Scientist: The target is the type I-E CRISPR-associated protein Cse2/CasB from unclassified Syntrophobacteraceae: MAIRQQFEKLSSGYKAAFRRAASPRDLVEIPGAYRLIPKEENLHAGWQRVLFLLPYITHAENKRLGAALAVKIKEQRLFQVIRSDAPTDLIHLRRICQYASPQADWQMVGEMLFYWGKGQKTRLVEDYLNALRRQSSSTDFTD

The starting design is a 67-residue minibinder: DDDDDDLNTIASIAAFIYYMYRRRRRLERGEPVGRLSSAEIREFHRLFRQGLSPEEAYDAVLRARRQ

Here is the predicted structure of the unmutated complex.
């Protein structure tokens, strides 16, 4: 009973508070972020990255983010992410996701953000480019 | 109405965080680890809104999956 009422008090400001974070580390100043992680955990960089970007994903089971972005996002915008260092890379990616509302598997996206690094960027680009190639084949069909 | 959407978003993030915490930290003997399905996420939300803790809700969802 009491725990539910505490969560409800916090939820009214959730969207506004998380939007005010300019980078993942700004989340350490937001009390609501600490209520979402286990008591035994610190709000370390992995959780910061998840909370920073995961709210802007629309869940689609088994869909990879790179493939989802290929629907709407031009290659030049994705390259801004790839060529940037932390935290600018994720700042760019969040803006892209806020614009595109990509339909991707949010457990897969969450794992990618938690372990975010050069390997994850490489997979993002590969998934994007492979999906883009498949779109080109589809548009080549007459009728 | 808006408060319900925020609570559902928070519940979804809590479900993911607890899933990752259990998966990552130690389930050496536990292991029943696959991703939650969309139906299981909806059930987690229902239990969480009823007042169960994230741990209680997660455990209940896994028990329902069990064979």
């Amino acid at each position: 009973m009491a725990i539910r009422q505490q969560f409800e008090k916090l939820s009214s400001g959730y969207k506004a508070a998380f939007r005010r974070a300019a980078s993942p580390r700004d989340l350490v100043e937001i009390p609501g972020a600490y209520r979402l992680i286990p008591k035994e955990e610190n709000l370390h960089a992995g959780w910061q990255r998840v909370l920073f970007l995961l709210p802007y994903i629309t869940h689609a089971e088994n869909k990879r983010l790179g493939a989802a972005l290929a629907v709407k996002i031009k290659e030049q915008r994705l390259f801004q992410v790839i060529r940037s260092d932390a935290p600018t890379d994720l700042i760019h990616l969040r803006r892209i996701c806020q614009y595109a509302s990509p339909q991707a598997d949010w457990q897969m996206v969450g794992e990618m953000l938690f372990y975010w690094g050069k390997g994850q960027k490489t997979r993002l680009v590969e998934d994007y480019l492979n999906a883009l190639r498949r779109q080109s084949s589809s548009t080549d069909f007459t009728d | 109405d808006d408060d319900d959407d925020d609570l559902n978003t928070i519940a979804s993030i809590a479900a993911f965080i607890y899933y990752m915490y259990r998966r990552r930290r130690r389930l050496e003997r536990g292991e029943p680890v696959g991703r939650l399905s969309s139906a299981e996420i909806r059930e987690f939300h229902r239990l969480f809104r009823q007042g169960l803790s994230p741990e209680e809700a997660y455990d209940a969802v896994l028990r329902a999956r069990r064979q």

Where do they meet?

Colleague: The binder's first helix lies along a largely hydrophobic surface that includes target F7, Y14, L36, W47, L54 and W106. The following loop and second helix reach target Q107 and W106. All structures and outcomes here are computed predictions, not assay measurements.

Scientist: In the binder, S12, I13 and F48 touch target W106, P55 and F7, respectively. What about S12G, I13V and F48I together?

Colleague: That scores below the start, and no reliable binding pose emerges. All three side chains shrink, but their effects can't be separated.

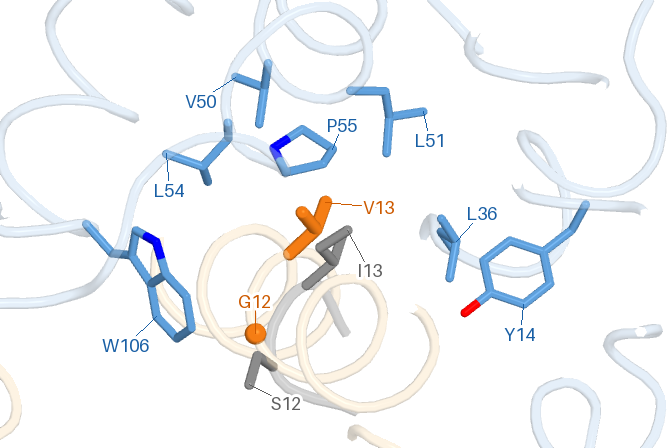
I13V and S12G near target L54, P55 and W106, with old side chains gray, new ones orange and target residues blue. Only one of the repeated predictions is pictured each time, with dashes for its possible hydrogen bonds; the discussion ignores those that don't recur across predictions.

Scientist: And N8E, I10L and I41F? N8 has no lasting contact, I10 touches target S11 and Y14, and I41 touches target W106.

Colleague: The modelled interaction gets stronger, making this the best design so far. Binder L10 meets target L10, Y14 and L36, while F41 spans target H59, W106 and Q107. E8 makes no lasting contact. Broader hydrophobic packing may help, though no single change can take the credit.

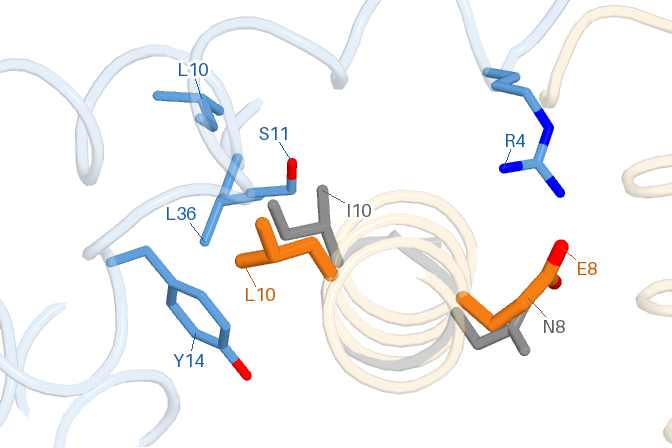
I10L and N8E near target L10, Y14 and L36.

Scientist: Building on that, what does L10K do to the leucine against target L10, Y14 and L36?

Colleague: It is predicted to be neutral. Lysine keeps only target Y14. Perhaps its carbon chain supplies enough packing while its charge reaches water. The leucine stays.

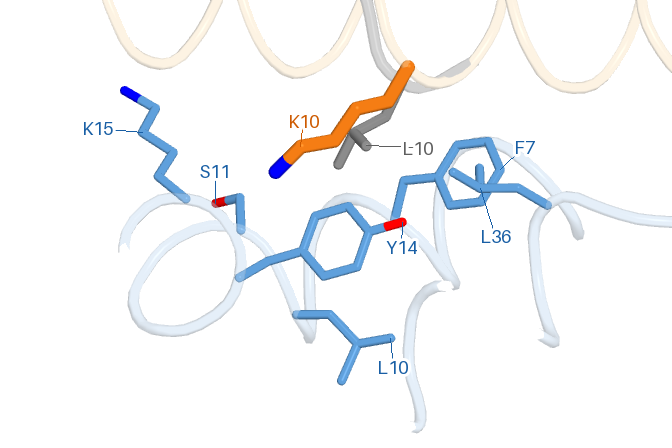
L10K near target L10, Y14 and L36.

Scientist: Binder Y19 rests against target Q107 and hydrogen-bonds to it. How does Y19K fare?

Colleague: It scores far below the best design so far, with no dependable pose. A flexible, charged chain probably can't replace the ring and its well-placed hydroxyl.

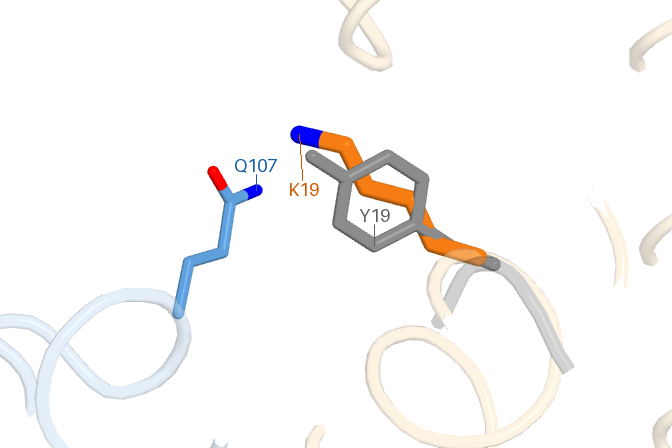
Y19K beside target Q107.

Scientist: Suppose we combine L10H, Y21E and F41M. Besides the contacts of binder L10 and F41, that involves Y21's with target P38, E41 and W47.

Colleague: The design is much less likely to bind, by the model, and has no convincing placement. Two aromatic rings go, and the new glutamate might repel target E41, but the cause isn't isolated.

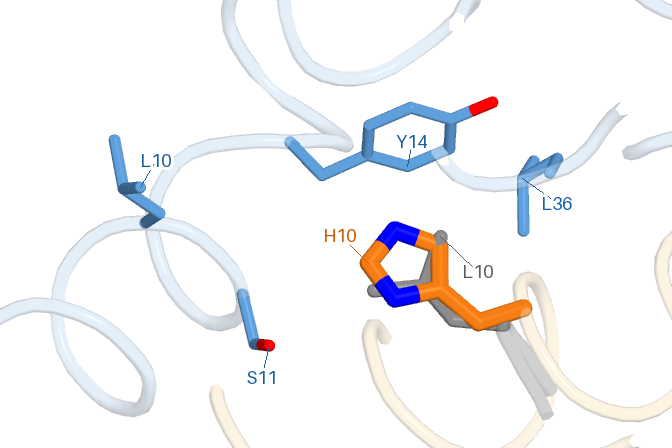
L10H near target L10, Y14 and L36.

Scientist: Binder R35 touches target Q107 and forms a salt bridge with target E111. What happens with R35K?

Colleague: The score is about level. Lysine keeps the Q107 contact without the bridge, suggesting that this charge pair is dispensable. R35 stays.

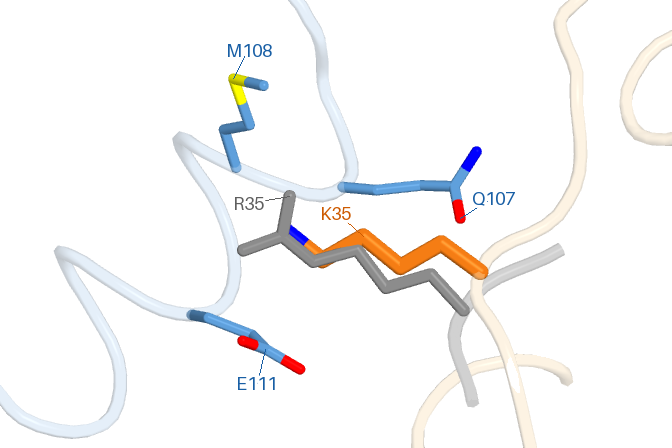
R35K near target Q107 and E111.

Scientist: What about F16L, F41H and R42L? F16 sits against target L54, W106, Q107 and G110, F41 against target H59, W106 and Q107, and R42 has no stable partner.

Colleague: The modelled interaction gets weaker. L16 keeps those four neighbors, H41 has just a hydrogen bond to target Q107, and L42 finds no partner. Binder Y19 also loses its hydrogen bond. Reduced packing from the two phenylalanines is a plausible cause.

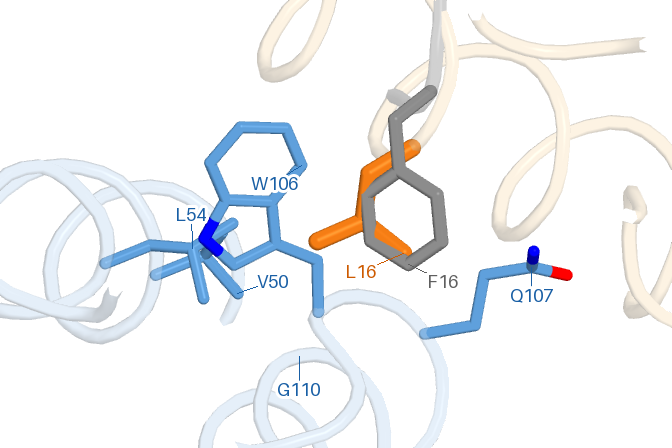
F16L near target L54, W106, Q107 and G110.

Scientist: Take L7F, F16E and Y19I. L7 touches target R4, F7, E8 and S11, while F16 and Y19 sit around target Q107.

Colleague: The set is predicted to be strongly deleterious, leaving no trustworthy pose. Burying a charge at position 16 is likely costly, although crowding at 7 or losing the tyrosine could also matter.

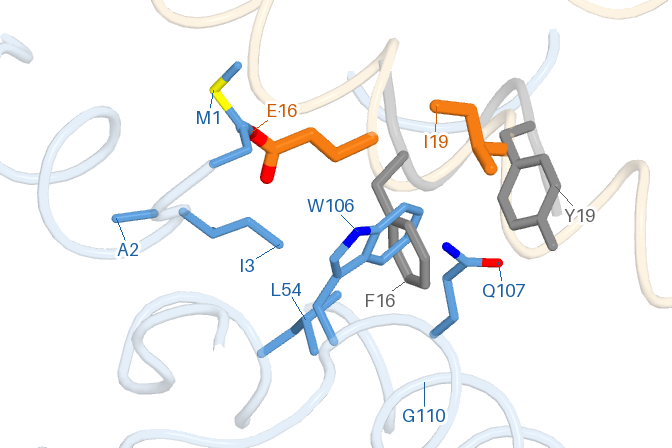
F16E and Y19I near target L54, W106 and Q107.

Scientist: And D6H, R35V and F48V? D6 touches target Y14 and pairs with target K15, R35 pairs with target E111, and F48 now contacts target I3.

Colleague: The prediction hardly moves, so none is kept. H6 still touches target K15 and V35 target Q107, while V48 only grazes target I3. Both salt bridges go, so neither looks essential, though gains and losses could cancel.

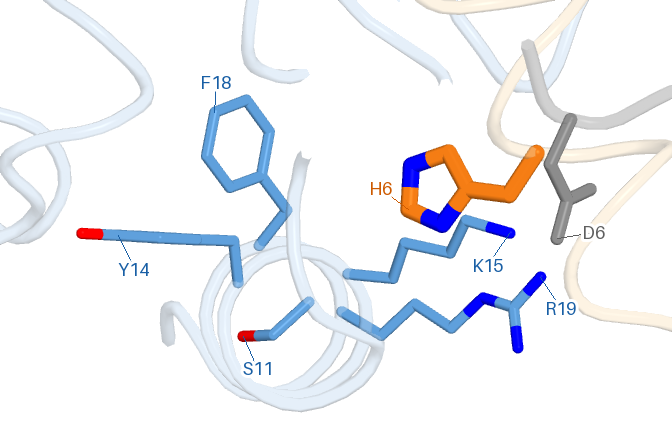
D6H near target Y14 and K15.

Scientist: What if D6E alone replaces that aspartate beside target Y14 and K15?

Colleague: It scores below the best design so far. Glutamate touches target S11, Y14 and K15 but forms no salt bridge. The histidine design lacked that bridge too, so the contacts don't fully explain the drop.

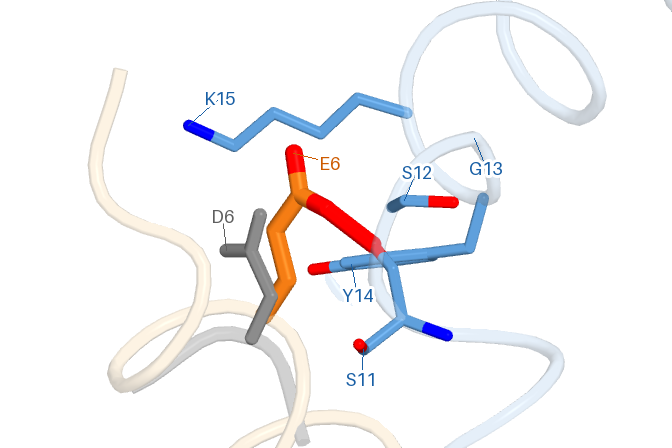
D6E near target S11, Y14 and K15.

Scientist: How about F48I by itself, replacing the ring against target I3?

Colleague: The modelled interaction gets much stronger, and this becomes the best design so far. I48 only brushes target I3, but binder L10 gains target F7 and S11, and R35 gains target M108. The smaller residue may let the binder settle differently. The earlier designs with isoleucine or valine here showed no gain, but their other changes could have masked one.

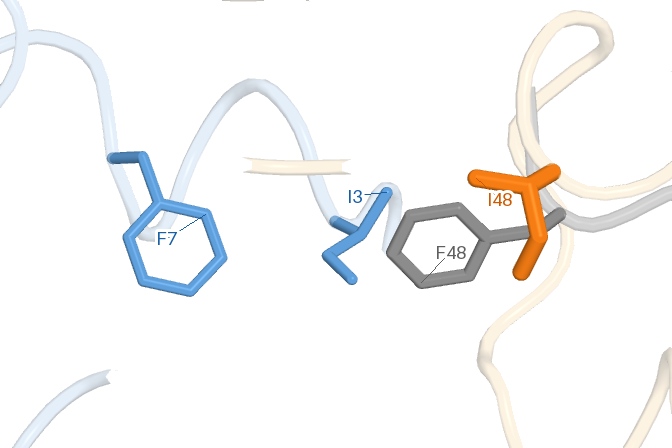
F48I near target I3 and F7.

Scientist: From there, consider A14L, R42Q and Q50S. A14 touches target F7 and L36, R42 now forms a salt bridge with target E61, and Q50 has no regular contact.

Colleague: By the model, binding is far less likely, and no pose is convincing. Crowding at 14 or the lost charge at 42 could be responsible, but this design can't distinguish them.

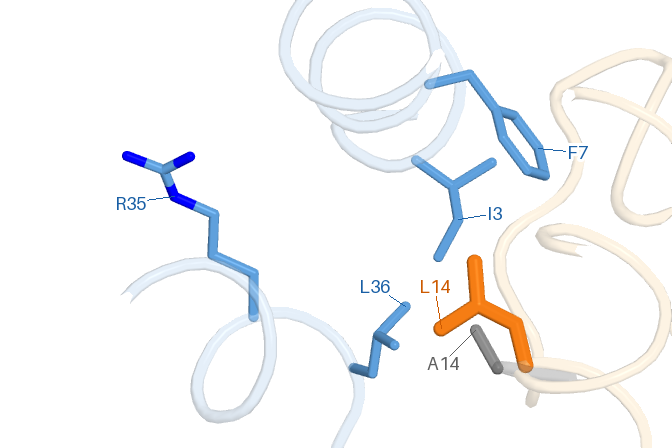
A14L near target F7 and L36.

Scientist: Binder L52, in a loop, only skims target I3. What does L52Q do?

Colleague: The score is essentially unchanged. Glutamine skims the same residue, so this position probably contributes little. L52 stays.

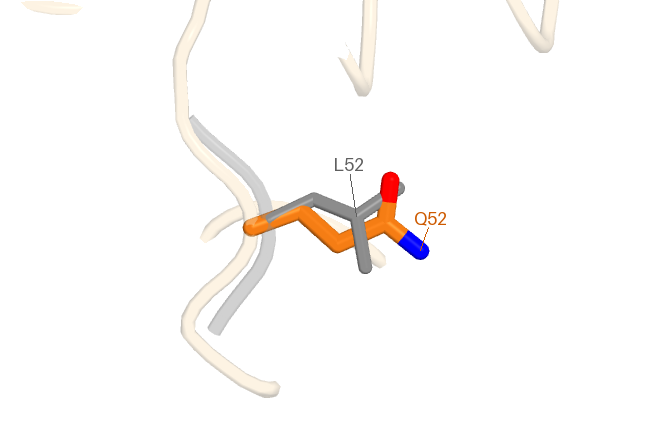
L52Q, with no target residue close enough to be drawn.

Scientist: And I13V, M20L and Q50S? I13 touches target L54, P55 and W106, M20 touches target W47, G110 and F114, and Q50 has no partner.

Colleague: That scores far below the best design so far. V13 keeps its neighbors, L20 loses target F114, and S50 remains unpartnered. Binder L10 also loses contacts. Shorter side chains may fill this hydrophobic surface less well, though neither 13 nor 20 is changed alone.

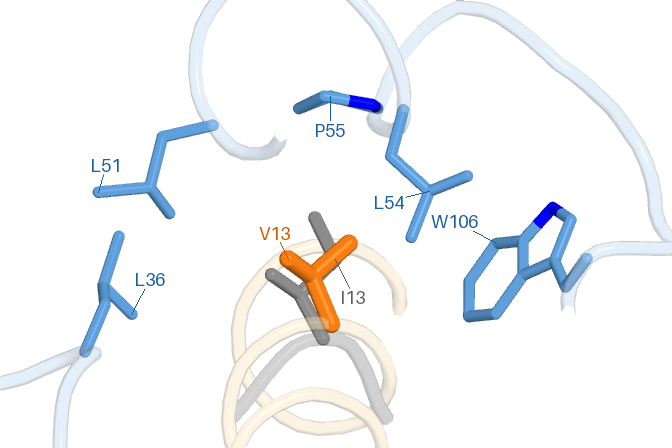
I13V near target L54, P55 and W106.

Scientist: What about R42Q alone, at the salt bridge with target E61?

Colleague: It is predicted to be deleterious. Glutamine holds no lasting contact, and although binder S38 gains a hydrogen bond to target E61, that apparently doesn't replace the charge pair.

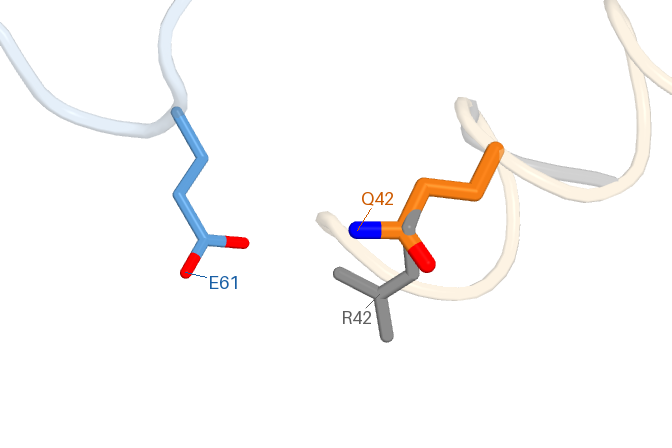
R42Q beside target E61.

Scientist: And A14L alone, where alanine meets target F7 and L36?

Colleague: The modelled interaction gets much weaker. Leucine touches the same pair, but binder I17 loses target V50 and L51, and L7 loses target R4. The extra bulk probably props the helix away from the surface.

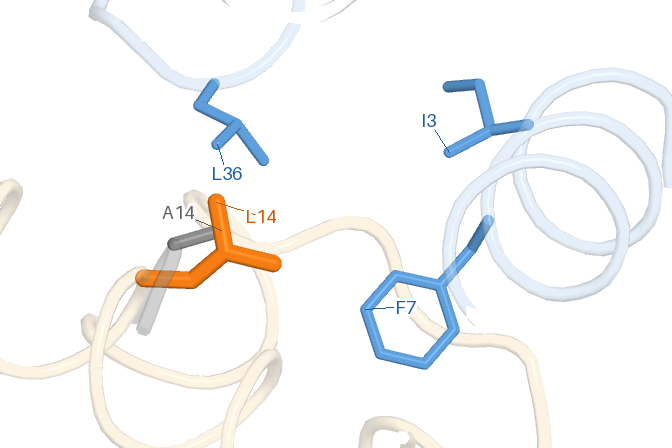
A14L near target I3, F7 and L36.

Scientist: What does Q50S alone do, given that the glutamine has no steady partner?

Colleague: It is predicted to be neutral and isn't kept. Serine has no partner either, which suggests that the other changes drove the losses in both designs that included it.

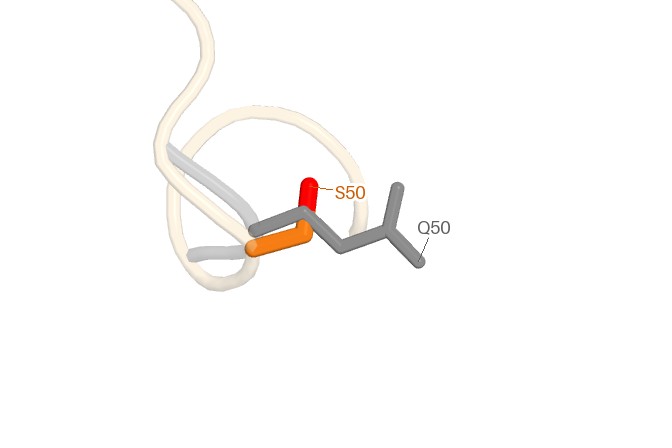
Q50S, with no target residue near enough to be drawn.

Scientist: Which design is best overall?

Colleague: The one carrying N8E, I10L, I41F and F48I, which scores far above the start and has a confidently predicted interface: DDDDDDLETLASIAAFIYYMYRRRRRLERGEPVGRLSSAEFREFHRLIRQGLSPEEAYDAVLRARRQ

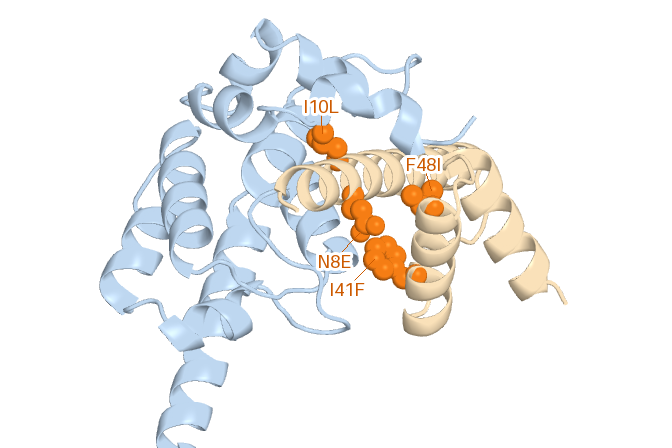
The final complex, with the target pale blue, the binder pale orange and side chains that differ from the start as orange spheres.

Scientist: So what does this target want from a binder?

Colleague: The predictions favor a closely fitted hydrophobic face on the first helix. Binder L7, L10, I13, F16, I17, M20 and Y21 cover the surface from target F7 and Y14 across L54 and W106 to W47 and F114. Position 14 favors a small side chain, and 19 a tyrosine that hydrogen-bonds to target Q107. In the second helix, the favored design has phenylalanine at 41, arginine at 42 to pair with target E61, and isoleucine rather than phenylalanine at 48.

Binder positions 35, 50 and 52 tolerate the substitutions tried, and 10 accepts lysine. The predictions argue against leucine at 14, lysine at 19, glutamate at 6 and glutamine at 42. Less certainly, because those changes came in groups, they also argue against trimming I13, F16 or M20, or placing acids at 16 or 21.